Designing a minibinder against an AraC/XylS-type helix-turn-helix protein

How does a small helical binder cover a surface where hydrophobic side chains lie among both positive and negative charges? That is the problem posed by this site on an HTH araC/xylS-type domain-containing protein from Gammaproteobacteria.

Target sequence: MRIAKPHQDELVQKVQKWLELHFHEQFSIEDLAQQFNVTLRTLIRHFNSALNLPPNRYLQAIRIEAAQKRLEETEHSIDVIMQAVGYQDPSSFRRLFRKKTGLTPLEYRRRFSRRL

Starting binder: MSRQDILDELKSRTIYSIIKTLMSLAGEASREEDAAAAEGSEEGERRAAAYAQLSFRLFRLALALRRFYVRRQEEIEERRRRQ

Predicted complex (target, then binder):
């Protein structure tokens, strides 16, 4: 009996690989869909089907994860880290970071910095 | 197909299934976050915050496991090319 291979969404895998390298850059989800030659609706459908998570929330999550790592491992200012992970608006970044982690970026650093 | 190849395939399928399950749970938590926030009460906001954090933690686990899965698949393919 042959064990069936898992179904993999090739579009989502390509987009995930691209995002791993480029999440820090400025683009819209519309731009992302155009880059991969699909409509926005198609990109969203594939992400929901494959990951149960729309692409904008996927991007937010990998950016916040990257911000957490930088807060733990560096002494860079909050604004430098924000820009390094692709955010331009400090209030939006702080609100999203707190929403996802339960802490402000500064509180997160005080608690989890490896340099303390 | 060797016994090692069969084991490799079973493990790959299992790991990938776990990743999909974690992502599915993250998505469910995210929808519960939205529903709780829509209630418009202080208690709803507390539940929404808890769901948002749960969703993010599930996502982080899934992402870490996906990074492991991708690396493992590359190593398997490299090994098979040498055989």
């Amino acid at each position: 009996m042959r064990i069936a291979k898992p179904h993999q969404d090739e579009l989502v895998q390509k987009v995930q690989k691209w995002l791993e390298l480029h999440f820090h850059e400025q683009f819209s989800i519309e731009d992302l869909a155009q880059q991969f030659n699909v409509t926005l609706r198609t990109l969203i459908r594939h992400f929901n089907s494959a990951l149960n998570l729309p692409p904008n929330r996927y991007l937010q999550a990998i950016r916040i994860e990257a911000a957490q790592k930088r807060l733990e491992e560096t002494e860079h200012s909050i604004d430098v880290i924000m820009q390094a992970v692709g955010y331009q608006d400090p209030s939006s970044f702080r609100r999203l970071f707190r929403k996802k982690t339960g802490l402000t970026p500064l509180e997160y650093r005080r608690r989890f910095s490896r340099r303390l | 197909m060797s016994r090692q190849d069969i084991l490799d395939e079973l493990k790959s399928r299992t790991i990938y299934s776990i990743i999909k399950t974690l992502m599915s749970l993250a998505g469910e938590a995210s929808r519960e976050e939205d529903a709780a926030a829509a209630e418009g009460s202080e208690e709803g906001e507390r539940r929404a915050a808890a769901y948002a954090q749960l969703s993010f933690r599930l996502f982080r686990l899934a992402l870490a496991l996906r990074r492991f899965y991708v690396r493992r698949q590359e190593e398997i393919e490299e090994r098979r090319r040498r055989q």

All structures and binding outcomes here come from computation, and none has been measured. Each mutant is made from, and compared with, the best design so far, called the incumbent. Mutations are always in the binder, and target residues are marked as such.

Q: What does S24N/S30E, in helix 1, do?

A: It is predicted to improve binding and becomes the incumbent. S30 hydrogen-bonds to target R57, whereas the longer, acidic E30 lies against that arginine and forms salt bridges with it and target K100. N24 keeps a backbone hydrogen bond with target N52. Charge pairing is the likely benefit, though neither mutation is tested alone.

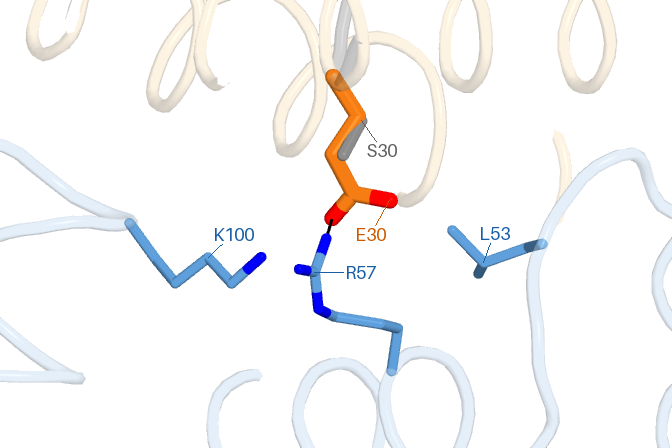
S30E beside target L53, R57 and K100, with the old side chain gray, the new one orange and target residues blue. Dashes in these pictures mark polar contacts in a single prediction; a bond that most other predictions lack is treated as absent in the text.

Q: What follows from reversing that charge with E30K?

A: Binding is predicted to be greatly impaired, so E30 stays. The mutant cannot be placed reliably on the target. Lysine would presumably be repelled by target R57 and K100, the glutamate's partners.

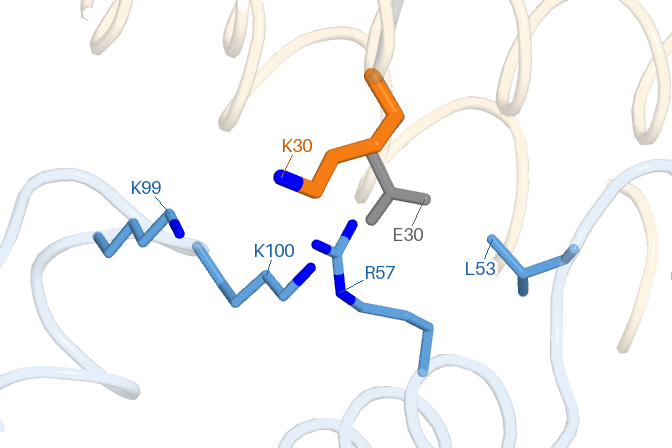
E30K laid onto the earlier design's pose, near target L53, R57, K99 and K100.

Q: How does A52V/F59E, in helix 2, fare?

A: The pair is predicted to impair binding severely and is dropped. No dependable binding geometry emerges. In the incumbent, A52 touches target K99, and F59 nestles among target L53, Y58, A61 and I62. Burying a carboxylate in that hydrophobic patch is probably costly, although valine may contribute.

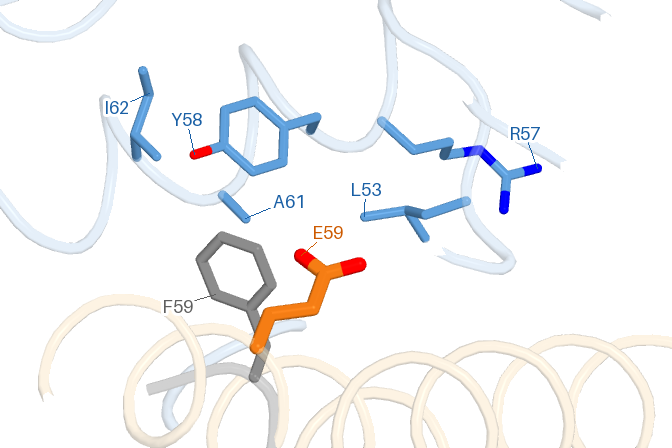
F59E laid onto the earlier design's pose, near target L53, R57, Y58, A61 and I62.

Q: What about Y16A/R66E, one mutation in each helix?

A: This mutant is predicted to impair binding and is not kept. Y16 rests on target P6 and Q8, while alanine meets target K5 and P6, and neighboring contacts rearrange. E66 loses the arginine's hydrogen bond to target Q16 and salt bridge with target E20. Either the missing ring or the reversed charge could be responsible.

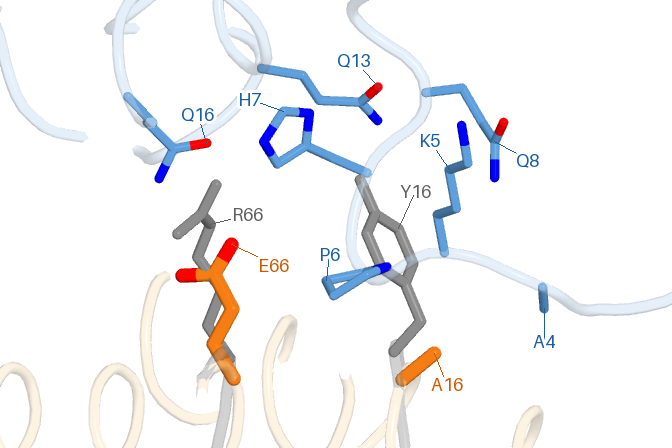
Y16A/R66E with target A4, K5, P6, H7, Q8, Q13 and Q16.

Q: What happens when D34W/R67Y trades a charge on each helix for an aromatic ring?

A: A large impairment of binding is predicted, and the incumbent stands. D34 pairs with target R57, and R67 with target E65. Neither ring can form such a salt bridge, but the modelled complex is too uncertain to show what they do instead.

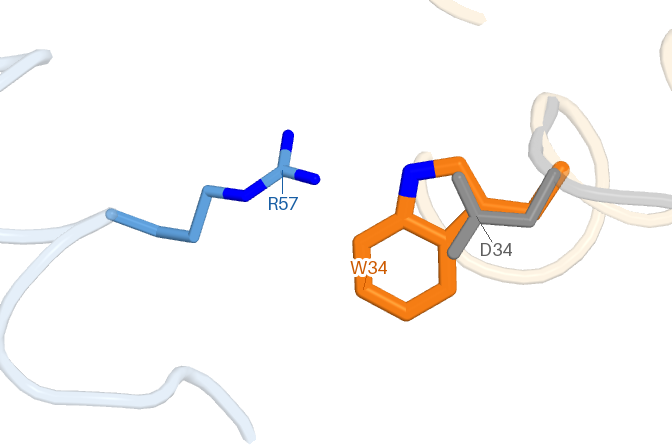
D34W with target R57.

Q: How does R66W, in helix 2, compare?

A: It is predicted to improve binding and is carried forward. Arginine's polar bonds to target Q16 and E20 give way to a ring lying across target Q16, K17 and E20. Binder L63 and V70 also gain contacts with target I62 and K17, respectively. The carbon stems of polar side chains apparently make a good platform for an indole.

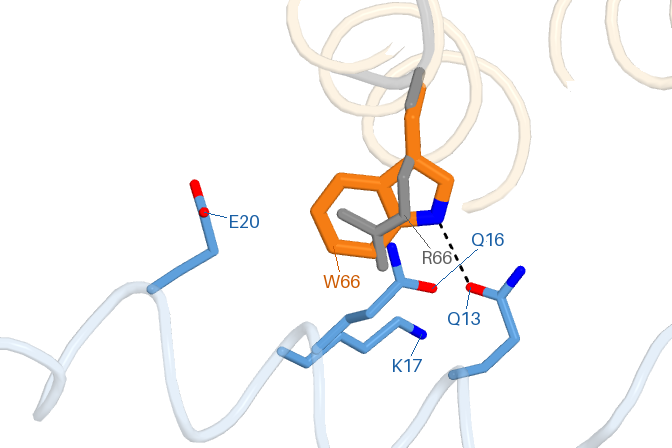
R66W with target Q13, Q16, K17 and E20.

Q: What is the effect of E28D/A37E, in helix 1?

A: Predicted binding improves, making this the incumbent. E28 only grazes target N52, but the shorter aspartate hydrogen-bonds to it. A37 has no consistent partner, while glutamate reaches target K99 for a salt bridge. Either new interaction, or both, may explain the gain.

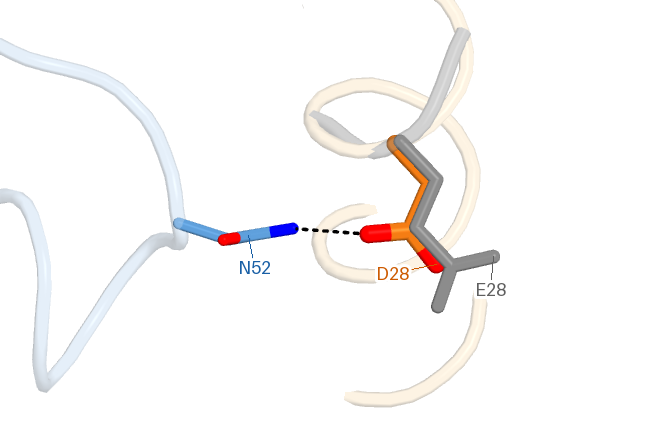
E28D with target N52.

Q: And R31Y/E37R, on the same helix?

A: It is predicted to impair binding and is set aside. Tyrosine loses the hydrogen bond from R31 to target N52 and finds no lasting substitute. R37 puts a positive charge beside target K99, plausibly turning attraction into repulsion. The two effects cannot be separated.

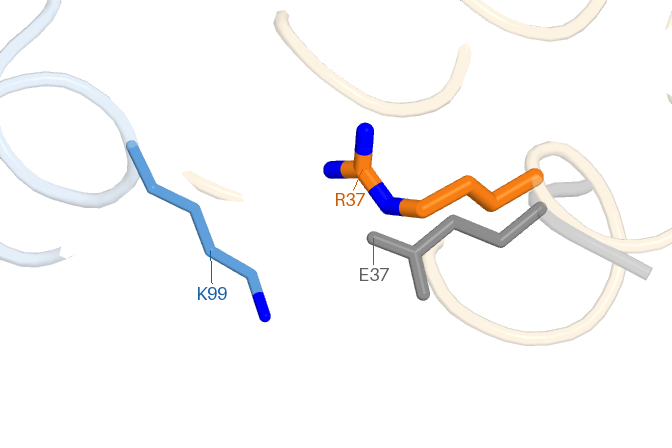
E37R with target K99.

Q: What does L63Y do in helix 2?

A: Predicted binding is essentially unchanged, so L63 remains. Tyrosine keeps leucine's contacts with target I62 and E65 and adds a hydrogen bond to target E20. That bond may only repay the cost of taking both polar groups out of water.

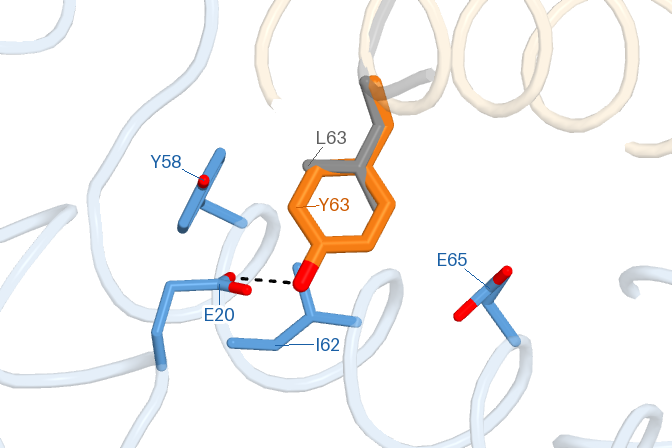
L63Y with target E20, Y58, I62 and E65.

Q: How does Q53M/F59Y, also in helix 2, turn out?

A: It is predicted to impair binding greatly and is discarded. Methionine touches target T101 and G102, as glutamine does. Y59 retains target L53, Y58 and A61 but loses target I62, and bonds from helix 1 to target N52 and R57 disappear. A hydroxyl in the hydrophobic patch may shift the binder, though Q53M could share the blame.

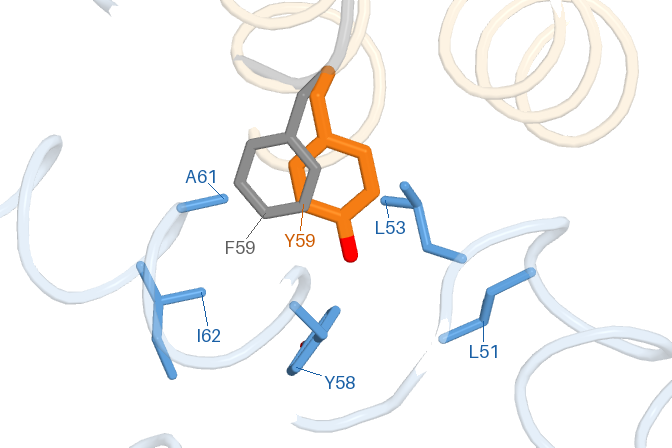
F59Y with target L51, L53, Y58, A61 and I62.

Q: What comes of K20Y, in helix 1?

A: Binding is predicted to stay about the same, and K20 is retained. Lysine hydrogen-bonds to the backbone of target S49 and A50, which tyrosine merely brushes. Those bonds therefore seem to contribute little.

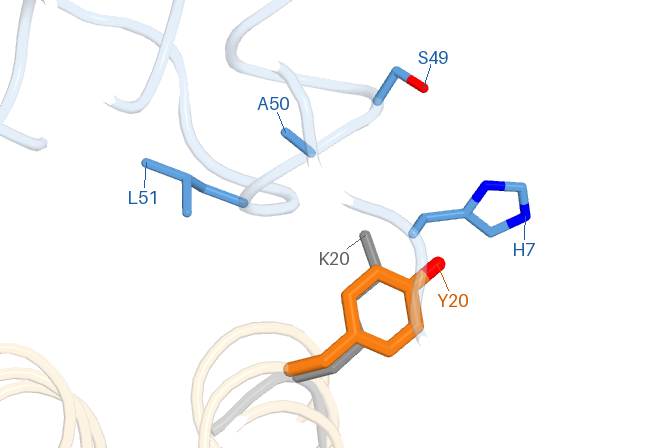
K20Y with target H7, S49, A50 and L51.

Q: What if helix 2 carries W66T?

A: The mutation is predicted to impair binding sharply, so tryptophan stays. Threonine makes no persistent contact where the indole covers target Q16, K17 and E20, and binder D28 and F56 lose contacts too. It is probably too short to support this end of the interface.

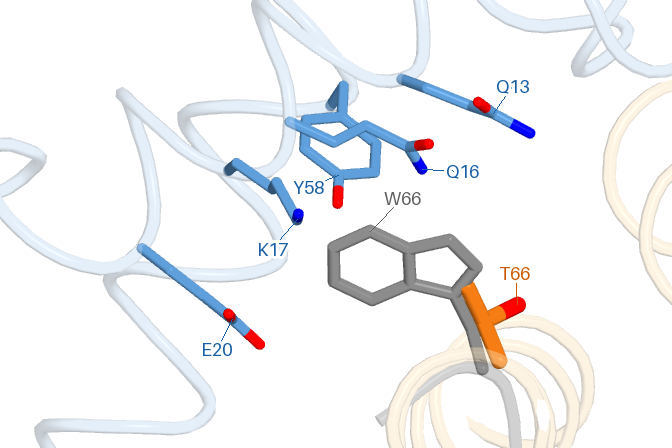
W66T with target Q13, Q16, K17, E20 and Y58.

Q: What does R67N do, one position along?

A: Predicted binding is heavily impaired, and R67 is kept. Arginine forms salt bridges with target E20 and E65, while the short, neutral asparagine scarcely reaches the former. Binder R60 also loses packing against target E65 and Q68. A long cation appears important here, which could also account for D34W/R67Y.

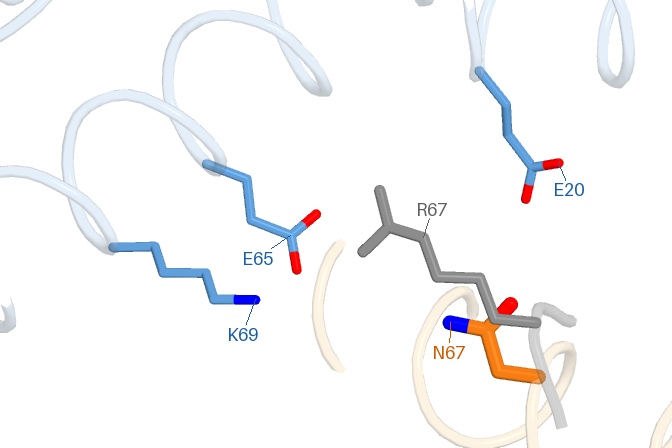
R67N with target E20, E65 and K69.

Q: How does K20R/N24Q, lengthening two helix 1 side chains, fare?

A: It is predicted to impair binding and is not adopted. R20 preserves the hydrogen bonds to the backbone of target S49 and A50, Q24 preserves the backbone bond with target N52, and both add some packing. These contacts do not explain the decline.

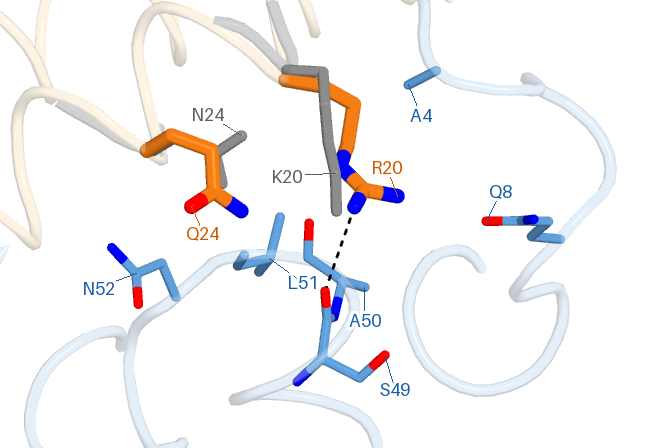
K20R/N24Q with target A4, Q8, S49, A50, L51 and N52.

Q: What results from F59W, in helix 2?

A: Binding is predicted to be greatly impaired, leaving F59 in place. Tryptophan touches the same target L53, Y58, A61 and I62, plus target E65, but binder M23, F56 and R60 each lose a contact. The larger ring may pry its neighbors away. Together with the glutamate and tyrosine mutants, this suggests a patch selective for both size and nonpolarity.

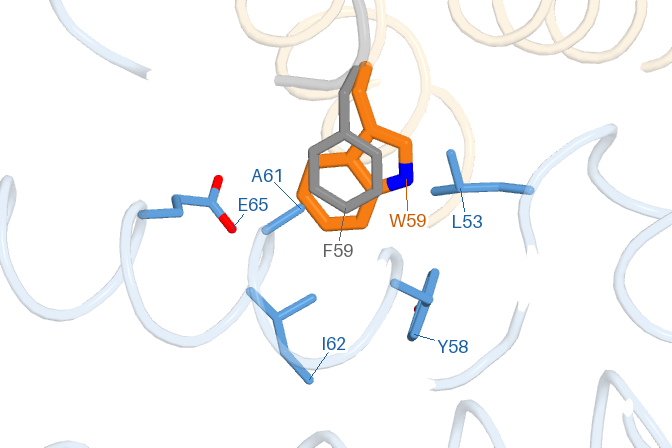
F59W with target L53, Y58, A61, I62 and E65.

Q: What happens when D34Q removes a charge from helix 1?

A: Little change in binding is predicted, and the incumbent holds. The salt bridge with target R57 dwindles to a glancing contact. It may be dispensable because binder E30 also pairs with that arginine.

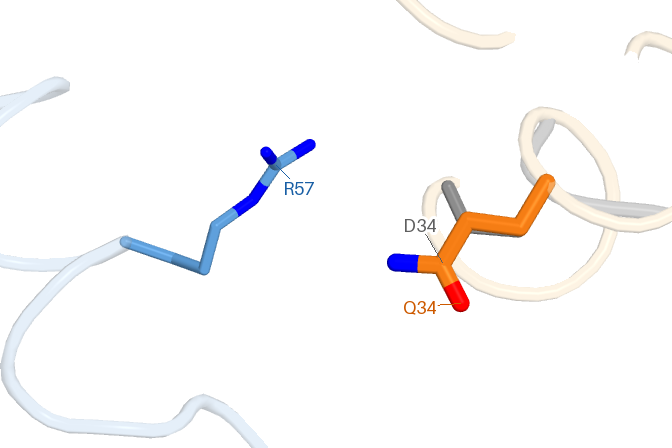
D34Q with target R57.

Q: What about K20R/W66E, spanning both helices?

A: The combination is predicted to impair binding severely and is rejected. R20 bonds to the backbone of target A50 but no longer to that of target S49. E66 leaves the tryptophan's platform and touches target P6 instead. Lost ring packing and repulsion from target E20 would fit the other position 66 mutants, though K20R may contribute.

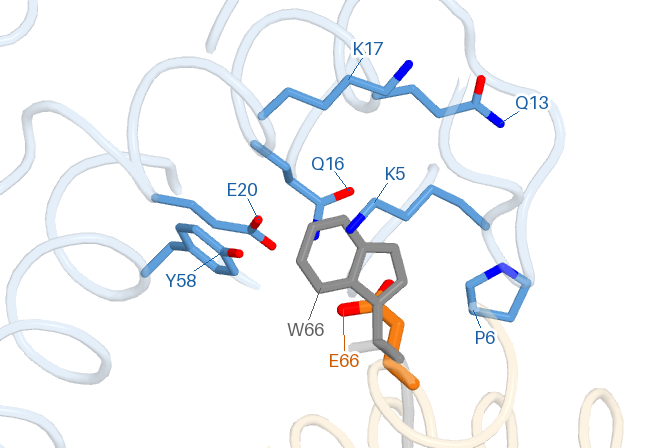
W66E with target K5, P6, Q13, Q16, K17, E20 and Y58.

Q: How does G27D/R60Y, again one mutation per helix, compare?

A: It is predicted to impair binding by a wide margin and goes no further. Like glycine, D27 only skims target N52, but binder D28 loses its hydrogen bond to that residue. Y60 still touches target E65 yet gives up arginine's packing and hydrogen bond with target Q68. Disturbance at either site could be the cause.

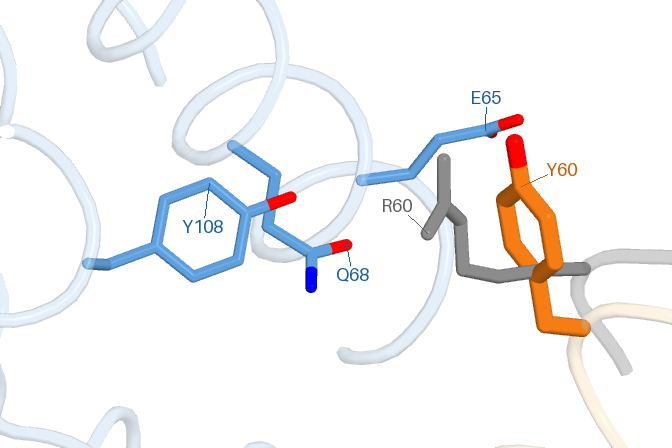
R60Y with target E65, Q68 and Y108.

Q: What does E37S/F56V, shortening a side chain on each helix, do?

A: It leaves predicted binding about level, so the incumbent remains. Serine loses the salt bridge with target K99. F56 spreads over target A61, I64, E65, Q68, K100 and T101, of which valine keeps only K100. New salt bridges from binder E30 and E33 to target K100 may compensate.

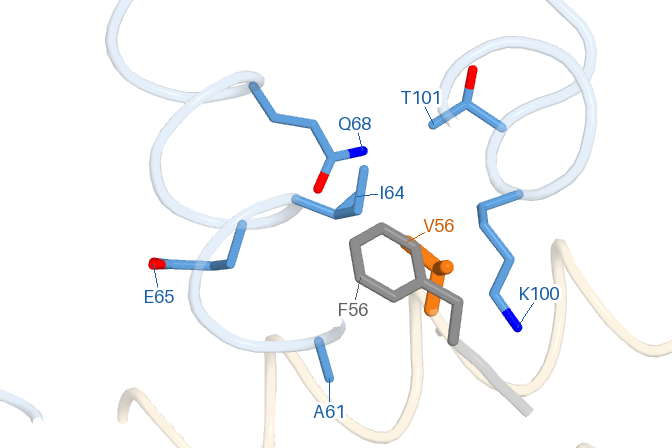
F56V with target A61, I64, E65, Q68, K100 and T101.

The best design overall carries S24N/E28D/S30E/A37E/R66W. It is predicted to bind far better than the starting binder, and its interface is modelled with confidence.

Final binder: MSRQDILDELKSRTIYSIIKTLMNLAGDAEREEDAAEAEGSEEGERRAAAYAQLSFRLFRLALALWRFYVRRQEEIEERRRRQ

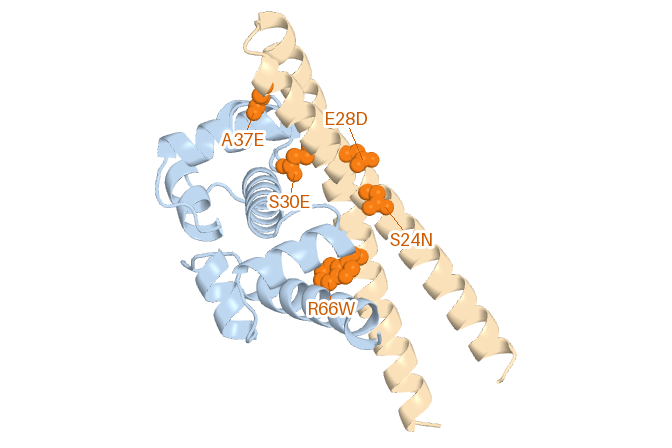
The final complex, with the target pale blue, the binder pale orange and side chains that differ from the start as orange spheres.

On binder helix 2, the predictions favor phenylalanine at 59 for the hydrophobic patch of target L53, Y58, A61 and I62, tryptophan at 66 across target Q16, K17 and E20, and arginine at 67 between target E20 and E65. On helix 1, they favor an acid at 30 facing target R57, within an acidic face that also meets target K99, along with hydrogen-bonding partners for target N52. Binder positions 20, 34 and 63 each tolerate a substitution, as do 37 and 56 together, so a visible contact is not always a necessary one.

The predictions argue against a positive charge at 30, a larger ring at 59, a small residue at 66 and a short neutral one at 67. Less certainly, because the evidence comes from paired mutations, they also disfavor polar groups at 59, an acid at 66 and a cation at 37.